Q: The target is a polyketide cyclase from Paracoccaceae: MRQRPHCNNHVTPDAKDAKMIALPPAIVTYFAATHDAARHSFDTCFAPSAVVQDEARTHRGLAEIKAWHIAANAPVSAVVPLALREKAGRSIVTAKVSGSFKGSPATLDFSFAMDAGLITELEIT

The starting antibody Fv, numbered sequentially along each chain, is: VH: QITLKESGPTLVKPTQTLTLTCTVSGFSLGIYRVHWIRQPPGKALEWLGVIYVAGNKEYNAAFMSRLTITKDNSKNQVVLTMNNMDPVDTATYYCARPGKGRFHLDYWGQGTLVTVSS VL: DIQMTQSPSSLSASVGDRVTITCKASQDIEDDLAWYQQKPGKAPKLLIYDANTRATGVPDRFSGSGYGTDFTFTISSLQPEDIATYFCQQTLEYPYTFGQGTKLEIK

The predicted pose of the binder on its target:
């Protein structure tokens, strides 16, 4: 059974698709939001008071974070997590980001702080 | 100019609650986390805890039963509260800040000596 | 908790001497190690981070090396203003932990 994006068939991933680094569930939800135009899934992975810091700008709370991600994700065609490191109260995901932006592909660090299973801080560098 | 400055009582009696305020300038508590560290006279530094940008905290387990860290971003203040003080808690107390995206502590307050004595 | 053990606890040296201080972590901390200088009555000052990177404005006579569990801090030519206590600190995980310090005196 092959699944295609526009049909809602339930497809079990084959063994070659199962090679993913193990990420905390909220971080999985964050990276999976590529096709969520309004970022509804962010209501379940970000704390209400969360802060995102990207390109020397700070985005506070869900409304600002959703608007930021919609704009920032627009030129992005793929995000591939490569590694996870836990350090001093942060989960740091190194990911390859590809798209139509200048300098693609880029390797970026996504540094998450978590509380009670929700993202409270994200810094991208 | 980035500064941190600790203020509060310098003498506390055993069993009393210590409250120290770290007043910051030159940076935003909405961007940087702040740590509390103490140094008993002639001894190694001891990490007490950190308050994150979003206001959640992490404490050293050795102190967590009597330690609270809070902040008020609009007042540029981070507050340490430590209950049930004992003479062994006599130390210089520091607040400190890492660099953005860094883990080492770049900026330290001058420290305040708190003596716990009858 | 990660224990940090410094050696020696004190040392005395002459101006111009090469000084070496070591720090050993109780588990692998990769390069997540900082060195601080603390002069009497003052807060610690960051000198070295990530085991071998000098902080901004720190003179080149200060250097660090190591990876894993064994780390070295060196002053290549001791100056009179280097009288201080020196500490290592691991930055891998909370609680942050510090070496007990090395008191450096000049003869």
């Amino acid at each position: 059974m092959r699944q295609r994006p526009h049909c809602n068939n339930h497809v079990t991933p084959d063994a070659k698709d199962a090679k993913m680094i193990a990420l905390p569930p909220a971080i999985v939800t964050y990276f999976a939001a590529t096709h969520d135009a309004a970022r509804h899934s962010f209501d379940t992975c970000f704390a209400p008071s969360a802060v995102v810091q990207d390109e020397a700008r700070t985005h506070r709370g869900l409304a600002e974070i959703k608007a930021w991600h919609i704009a920032a994700n627009a030129p992005v065609s793929a995000v591939v997590p490569l590694a996870l490191r836990e350090k001093a109260g942060r989960s740091i995901v190194t990911a390859k980001v590809s798209g139509s932006f200048k300098g693609s592909p880029a390797t970026l660090d996504f540094s998450f702080a978590m509380d009670a299973g929700l993202i409270t801080e994200l810094e991208i560098t | 100019q980035i500064t941190l400055k600790e203020s509060g009582p310098t003498l506390v009696k055993p069993t009393q609650t210590l409250t120290l305020t770290c007043t910051v300038s030159g940076f935003s508590l909405g961007i940087y986390r702040v740590h509390w560290i103490r140094q008993p006279p002639g001894k190694a530094l001891e990490w007490l805890g950190v308050i994150y940008v979003a206001g959640n905290k992490e404490y050293n387990a050795a102190f967590m039963s009597r330690l609270t860290i809070t902040k008020d971003n609009s007042k540029n203040q981070v507050v340490l509260t430590m209950n049930n003080m004992d003479p062994v808690d006599t130390a210089t107390y520091y607040c400190a800040r890492p660099g953005k995206g860094r883990f080492h502590l770049d900026y330290w307050g001058q420290g305040t000596l708190v003596t716990v004595s009858s | 908790d990660i224990q940090m053990t410094q050696s020696p606890s004190s040392l005395s040296a002459s101006v111009g001497d090469r000084v070496t201080i070591t720090c050993k972590a109780s588990q692998d901390i990769e390069d997540d190690l900082a060195w601080y200088q603390q002069k009497p009555g003052k807060a610690p000052k960051l000198l070295i981070y990530d085991a071998n990177t000098r902080a901004t404005g720190v003179p080149d006579r200060f250097s660090g090396s190591g990876y894993g569990t064994d780390f070295t801090f060196t002053i290549s030519s001791l100056q009179p203003e280097d009288i201080a206590t020196y500490f290592c600190q691991q930055t891998l995980e909370y609680p942050y932990t510090f070496g007990q310090g090395t008191k450096l005196e000049i003869k």

A: Every structure and outcome here is a computed prediction, with no experiment to confirm it.

Q: Following light-chain E30→D, how does the binder compare with the starting design?

A: It is predicted to bind comparably, so the start remains the working design. Neither acid holds a steady contact with the target from this CDR-L1 position, which may be why shortening it matters little. Elsewhere, heavy-chain R33 stops resting against target R90.

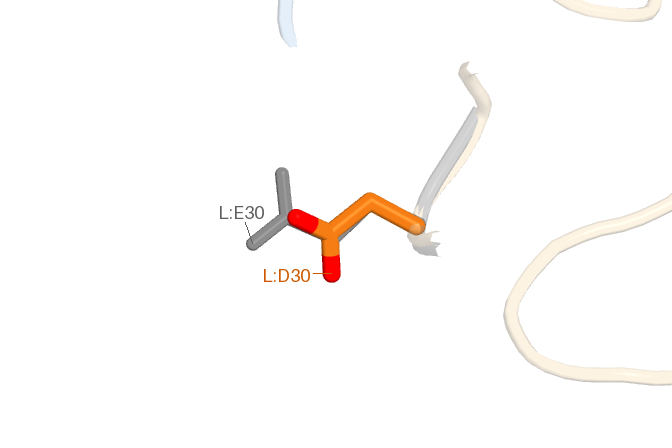
Light-chain E30→D, with the old side chain gray and the new one orange; target residues, blue in close-ups, are too distant to appear. The close-ups each come from a single predicted structure, whose polar contacts are dashed; the discussion ignores those that don't recur across predictions.

Q: How does heavy-chain K100→S fare against the working design?

A: It probably underperforms by a wide margin and is dropped. The CDR-H3 lysine lies against target Q53 and E123, whereas the mutant cannot be placed reliably on the target. Serine may lack the reach or positive charge that suits this spot beside a glutamate.

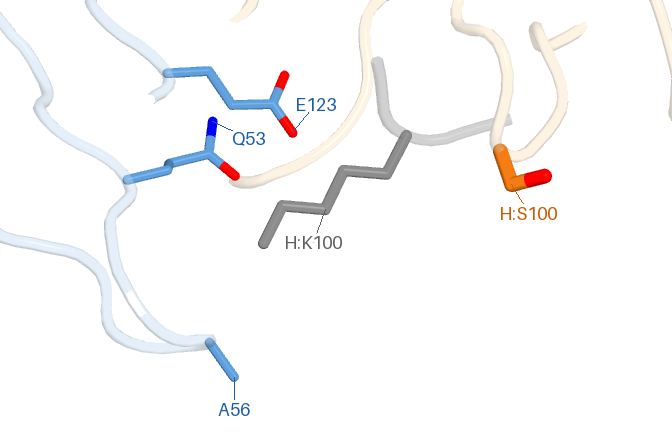
Heavy-chain K100→S, laid onto the earlier pose, with target Q53, A56 and E123.

Q: Is binding worse or better with light-chain T91→D?

A: Better, by prediction, and this mutant becomes the working design. Threonine in CDR-L3 only grazes target K87 and A88, while aspartate forms a salt bridge with K87. That charge pairing seems to outweigh losses elsewhere: heavy-chain R33 gives up its bridge to target E121 and its packing with R90, and heavy-chain K100 its packing with target Q53. Heavy-chain N56 also gains contact with target T120.

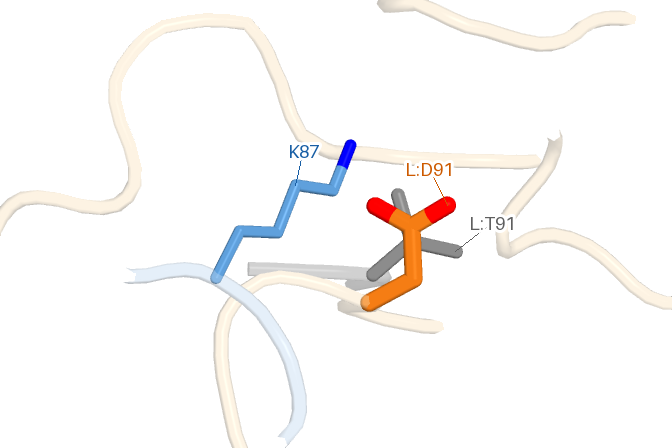
Light-chain T91→D beside target K87.

Q: Do heavy-chain I31→Q and V53→H, with light-chain D32→E, disrupt association?

A: Yes, predicted association is severely disrupted, with no dependable pose, and none is kept. Beforehand, heavy-chain I31 skims target Q53 and T58, and heavy-chain V53 nestles against target V51 and E121, its backbone hydrogen-bonded to E121. Light-chain D32 bridges to target R85 and K87. Histidine might crowd the valine's site, or glutamate misplace the charge, but the effects cannot be separated.

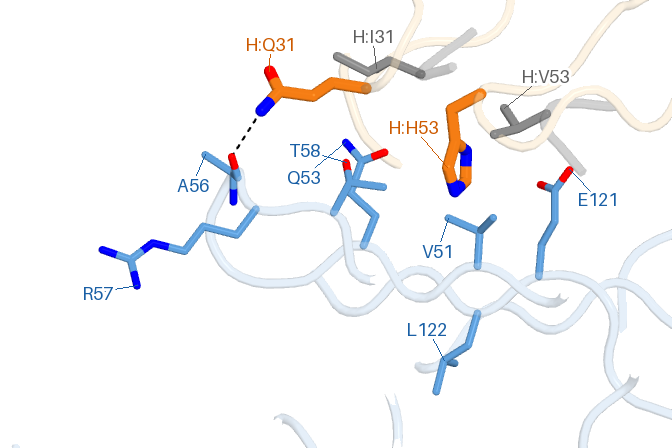
Heavy-chain V53→H and I31→Q, with target residues including V51, Q53, T58 and E121.

Q: After light-chain D91→W, how does binding compare?

A: It is predicted to be far worse, so aspartate stays. Tryptophan cannot supply the salt bridge to target K87, and its large ring may be hard to accommodate. The mutant's position is too uncertain to reveal any new contacts.

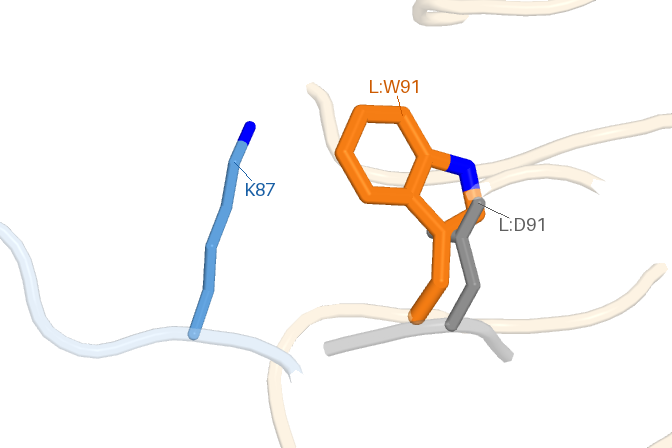
Light-chain D91→W beside target K87.

Q: What is the effect of heavy-chain Y52→R, N56→R and K100→N together?

A: The mutant probably falls far short of the working design, finds no reliable placement and is set aside. In the working design, heavy-chain Y52 lies on target A113 and E121, heavy-chain N56 meets target T120, and heavy-chain K100 hydrogen-bonds to target Q53 while touching E123. Disturbing CDR-H2 and CDR-H3 together may remove too much support, though no single mutation can be blamed.

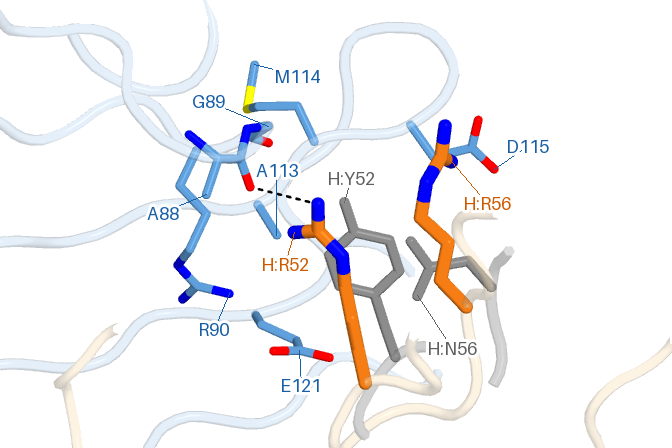
Heavy-chain Y52→R and N56→R, with target residues including R90, A113, D115 and E121.

Q: Does heavy-chain G101→L make binding worse or better?

A: Worse, as modelled, so glycine is retained. Glycine only brushes target E123, while leucine presses against E123 and T125, and heavy-chain N56 gains a hydrogen bond to target T120. These added contacts do not explain the decline. Possibly CDR-H3 needs a backbone shape that glycine adopts more easily.

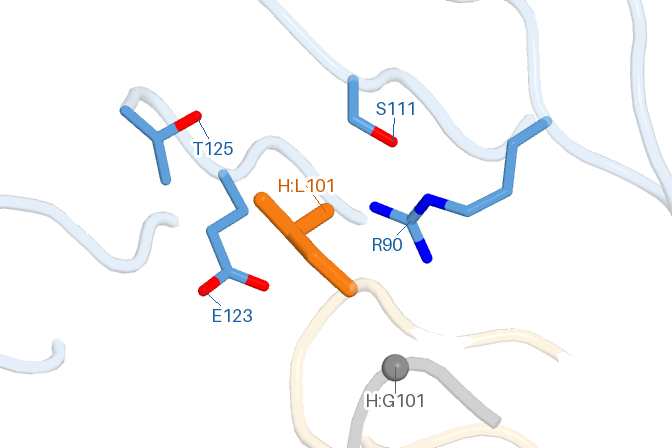
Heavy-chain G101→L with target R90, S111, E123 and T125.

Q: Does light-chain D91→I disrupt association with the target?

A: Yes, the predicted disruption is large, and aspartate stays. Isoleucine still sits against target K87 but cannot pair with its charge. Since threonine and tryptophan also trail aspartate, the negative charge appears to matter more than simply filling the space.

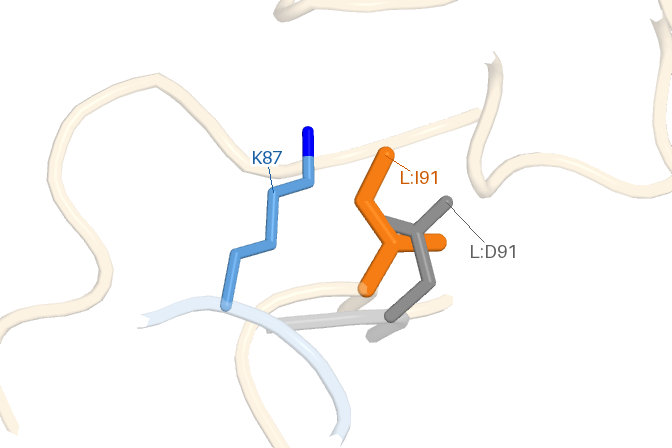
Light-chain D91→I beside target K87.

Q: With light-chain E93→Y, how does the binder compare with the working design?

A: Computed binding is comparable, and the mutation is not adopted. Both side chains make only glancing contact with target A88, which may explain the tolerance for such different chemistry. Light-chain L92 gains packing with target K87, while heavy-chain Y52 loses it with target A113.

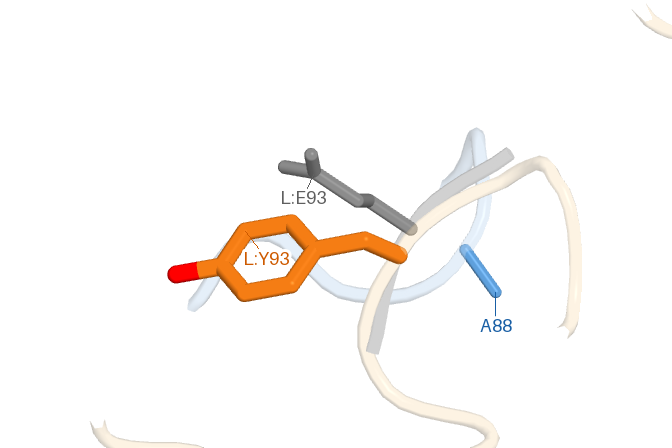
Light-chain E93→Y near target A88.

Q: How does light-chain Y94→N affect the binder?

A: It probably underperforms heavily, so tyrosine remains. This CDR-L3 residue covers target A88 and G89, and with asparagine there is no trustworthy pose. Those small loop residues plausibly offer a surface suited to a broad aromatic ring, which a short polar amide cannot replace.

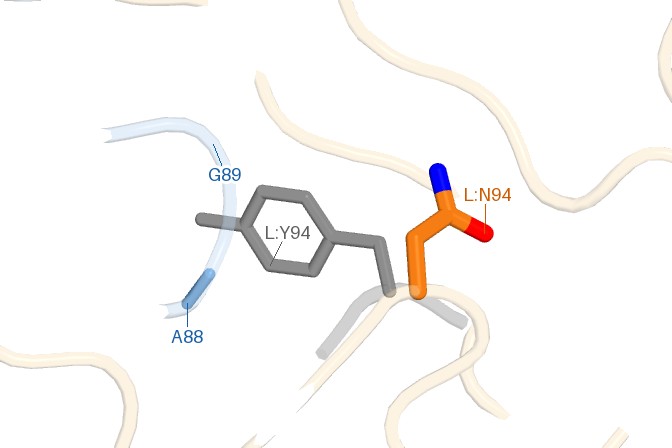
Light-chain Y94→N, laid onto the earlier pose, with target A88 and G89.

Q: Is binding worse or better with heavy-chain N56→K and K100→R plus light-chain E30→D?

A: Better in the prediction, and all three enter the working design. Heavy-chain position 56 trades packing against target T120 for a hydrogen bond to the backbone of target M114, and heavy-chain A54 shifts from target T120 to E121. At heavy-chain 100, the hydrogen bond to target Q53 goes, and arginine only grazes target A56 and E123. Light-chain E30, by now salt-bridged to target R85, gives way to an aspartate that scarcely reaches it. The new lysine's reach may help, but no mutant isolates its contribution.

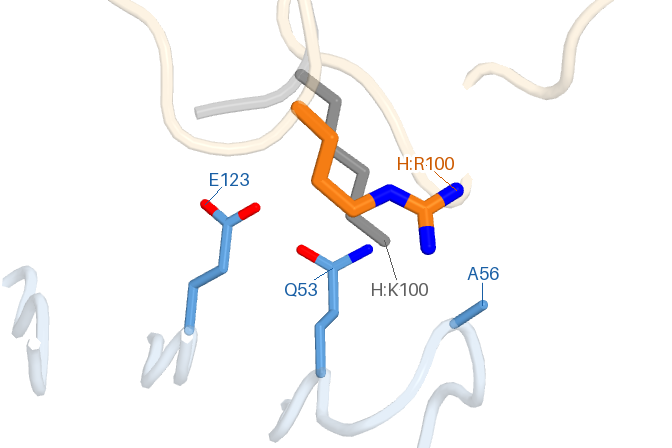
Heavy-chain K100→R with target Q53, A56 and E123.

Q: Is association disrupted by heavy-chain R100→K with light-chain E93→R and Y96→E?

A: Yes, it is predicted to weaken, and the set is dropped. The restored lysine turns a faint contact with target E123 into a salt bridge, and light-chain 93 still just skims target A88. Light-chain 96, however, loses most of its contact with that alanine. Exchanging a ring for a charge beside a methyl group could be the cost, though the mutations are not tested separately.

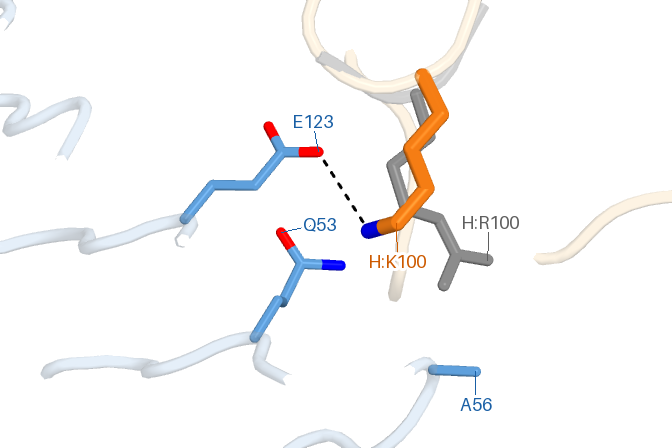
Heavy-chain R100→K with target Q53, A56 and E123.

Q: Following heavy-chain G30→S, how does binding compare?

A: It is expected to be about the same, so glycine stays. This CDR-H1 residue's backbone hydrogen bond moves from target R60 to T58, perhaps an even trade. Heavy-chain V53 and A54 gain contacts with target Q53 and V51, respectively, and heavy-chain R100 bonds to the backbone of target I124, all without clear benefit.

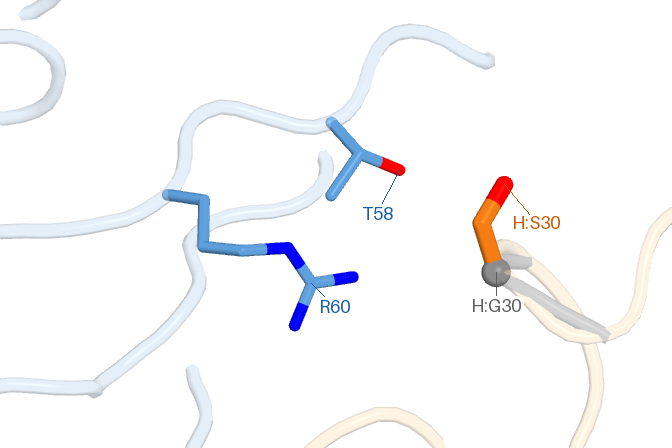
Heavy-chain G30→S, with the old binder laid onto the new pose, beside target T58 and R60.

Q: How does heavy-chain Y52→T measure up?

A: It probably matches the working design and is not carried forward. Tyrosine's packing against target A113 and E121 is replaced by a hydrogen bond from threonine to E121, while heavy-chain V53 loses its packing with target V51. The polar bond may compensate for the smaller contact surface.

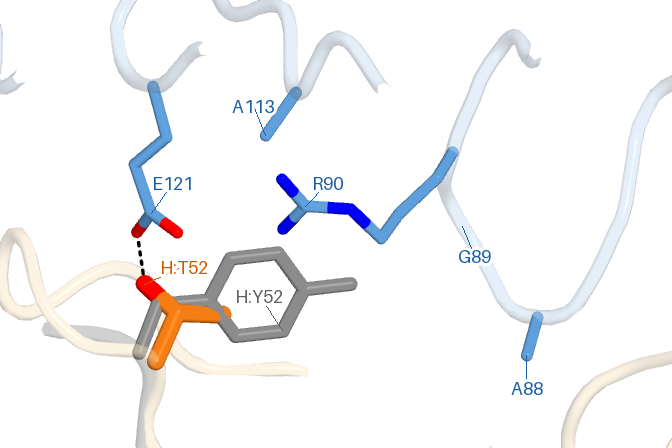
Heavy-chain Y52→T with target A88, G89, R90, A113 and E121.

Q: Is binding worse or better with heavy-chain I31→D?

A: Predicted binding is better, and the mutation joins the working design. Isoleucine offers a backbone hydrogen bond to target Q53. Aspartate keeps it and adds a hydrogen bond to target T58 and a salt bridge with target R60. A carboxylate seems to suit this polar, positively charged stretch of strand better than a hydrocarbon does.

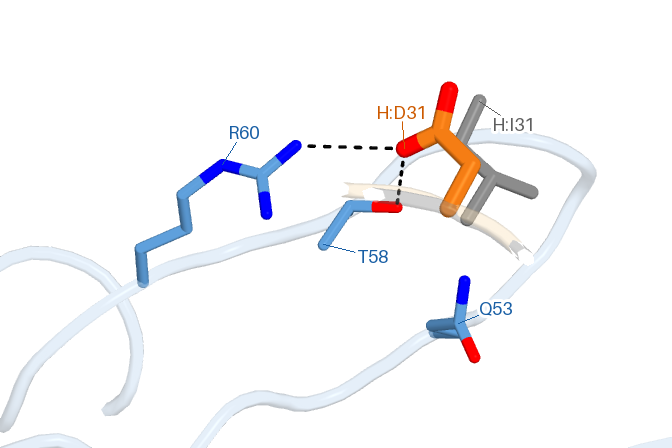
Heavy-chain I31→D with target Q53, T58 and R60.

Q: Do heavy-chain K57→T and G99→R, with light-chain Y96→F, disrupt association?

A: No, modelled association is essentially unaffected, and the working design stands. Neither heavy-chain position engages the target steadily before or after, although heavy-chain R100 gains a salt bridge with target E123. Phenylalanine rests on target A88 as tyrosine does, suggesting that the ring matters more than its hydroxyl.

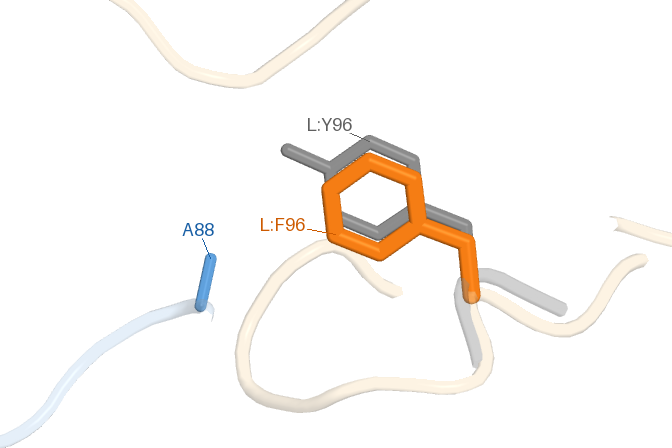
Light-chain Y96→F beside target A88.

Q: After heavy-chain G30→N and R100→G with light-chain D91→Y, how does the binder compare?

A: It is predicted to bind far worse, with no credible pose, and is rejected. Beforehand, the heavy-chain G30 backbone bonds to target R60, heavy-chain R100 lightly meets target Q53, A56 and E123, and light-chain D91 pairs with target K87. Losing that salt bridge fits the other results at light-chain 91, but either heavy-chain mutation may contribute.

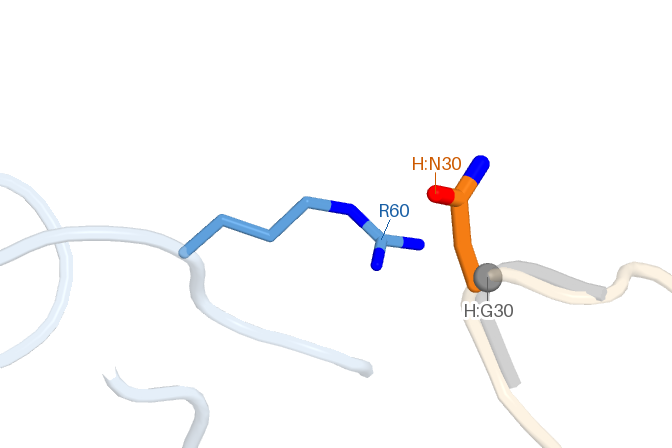
Heavy-chain G30→N, laid onto the earlier pose, beside target R60.

Q: Which design ranks highest overall?

A: It carries heavy-chain I31→D, N56→K and K100→R with light-chain E30→D and T91→D. Its predicted binding is far better than the start's, and its interface is modelled with confidence.

Its sequence is: VH: QITLKESGPTLVKPTQTLTLTCTVSGFSLGDYRVHWIRQPPGKALEWLGVIYVAGKKEYNAAFMSRLTITKDNSKNQVVLTMNNMDPVDTATYYCARPGRGRFHLDYWGQGTLVTVSS VL: DIQMTQSPSSLSASVGDRVTITCKASQDIDDDLAWYQQKPGKAPKLLIYDANTRATGVPDRFSGSGYGTDFTFTISSLQPEDIATYFCQQDLEYPYTFGQGTKLEIK

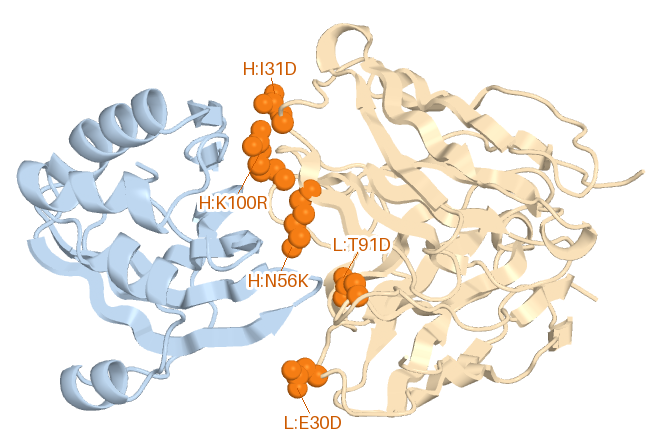
The whole final complex, with the target pale blue, the binder pale orange and side chains that differ from the start as orange spheres.

Q: What does this target want from a binder?

A: The predictions favor short acidic side chains facing its basic residues. The clearest cases are aspartate at light-chain 91 for target K87 and at heavy-chain 31 for target R60. In the final complex, light-chain D30 and D32 also pair with target R85, and D32 with K87 as well.

They also favor aromatic rings around the target loop at A88 and G89: tyrosine at light-chain 94 and, less certainly, tyrosine or phenylalanine at light-chain 96. Heavy-chain F103 lies against target K87, A88, R90 and I92, though no mutant tests it.

Near target E123, they favor lysine or arginine at heavy-chain 100, followed by glycine at 101. Heavy-chain V53 and A54 hold target E121 through backbone hydrogen bonds, while heavy-chain K56 is supported only as part of a combination. Heavy-chain 30 tolerates serine, heavy-chain 52 threonine and light-chain 93 tyrosine.

The predictions argue against uncharged residues at light-chain 91, a small polar replacement for light-chain Y94, short neutral residues at heavy-chain 100 and added bulk at heavy-chain 101.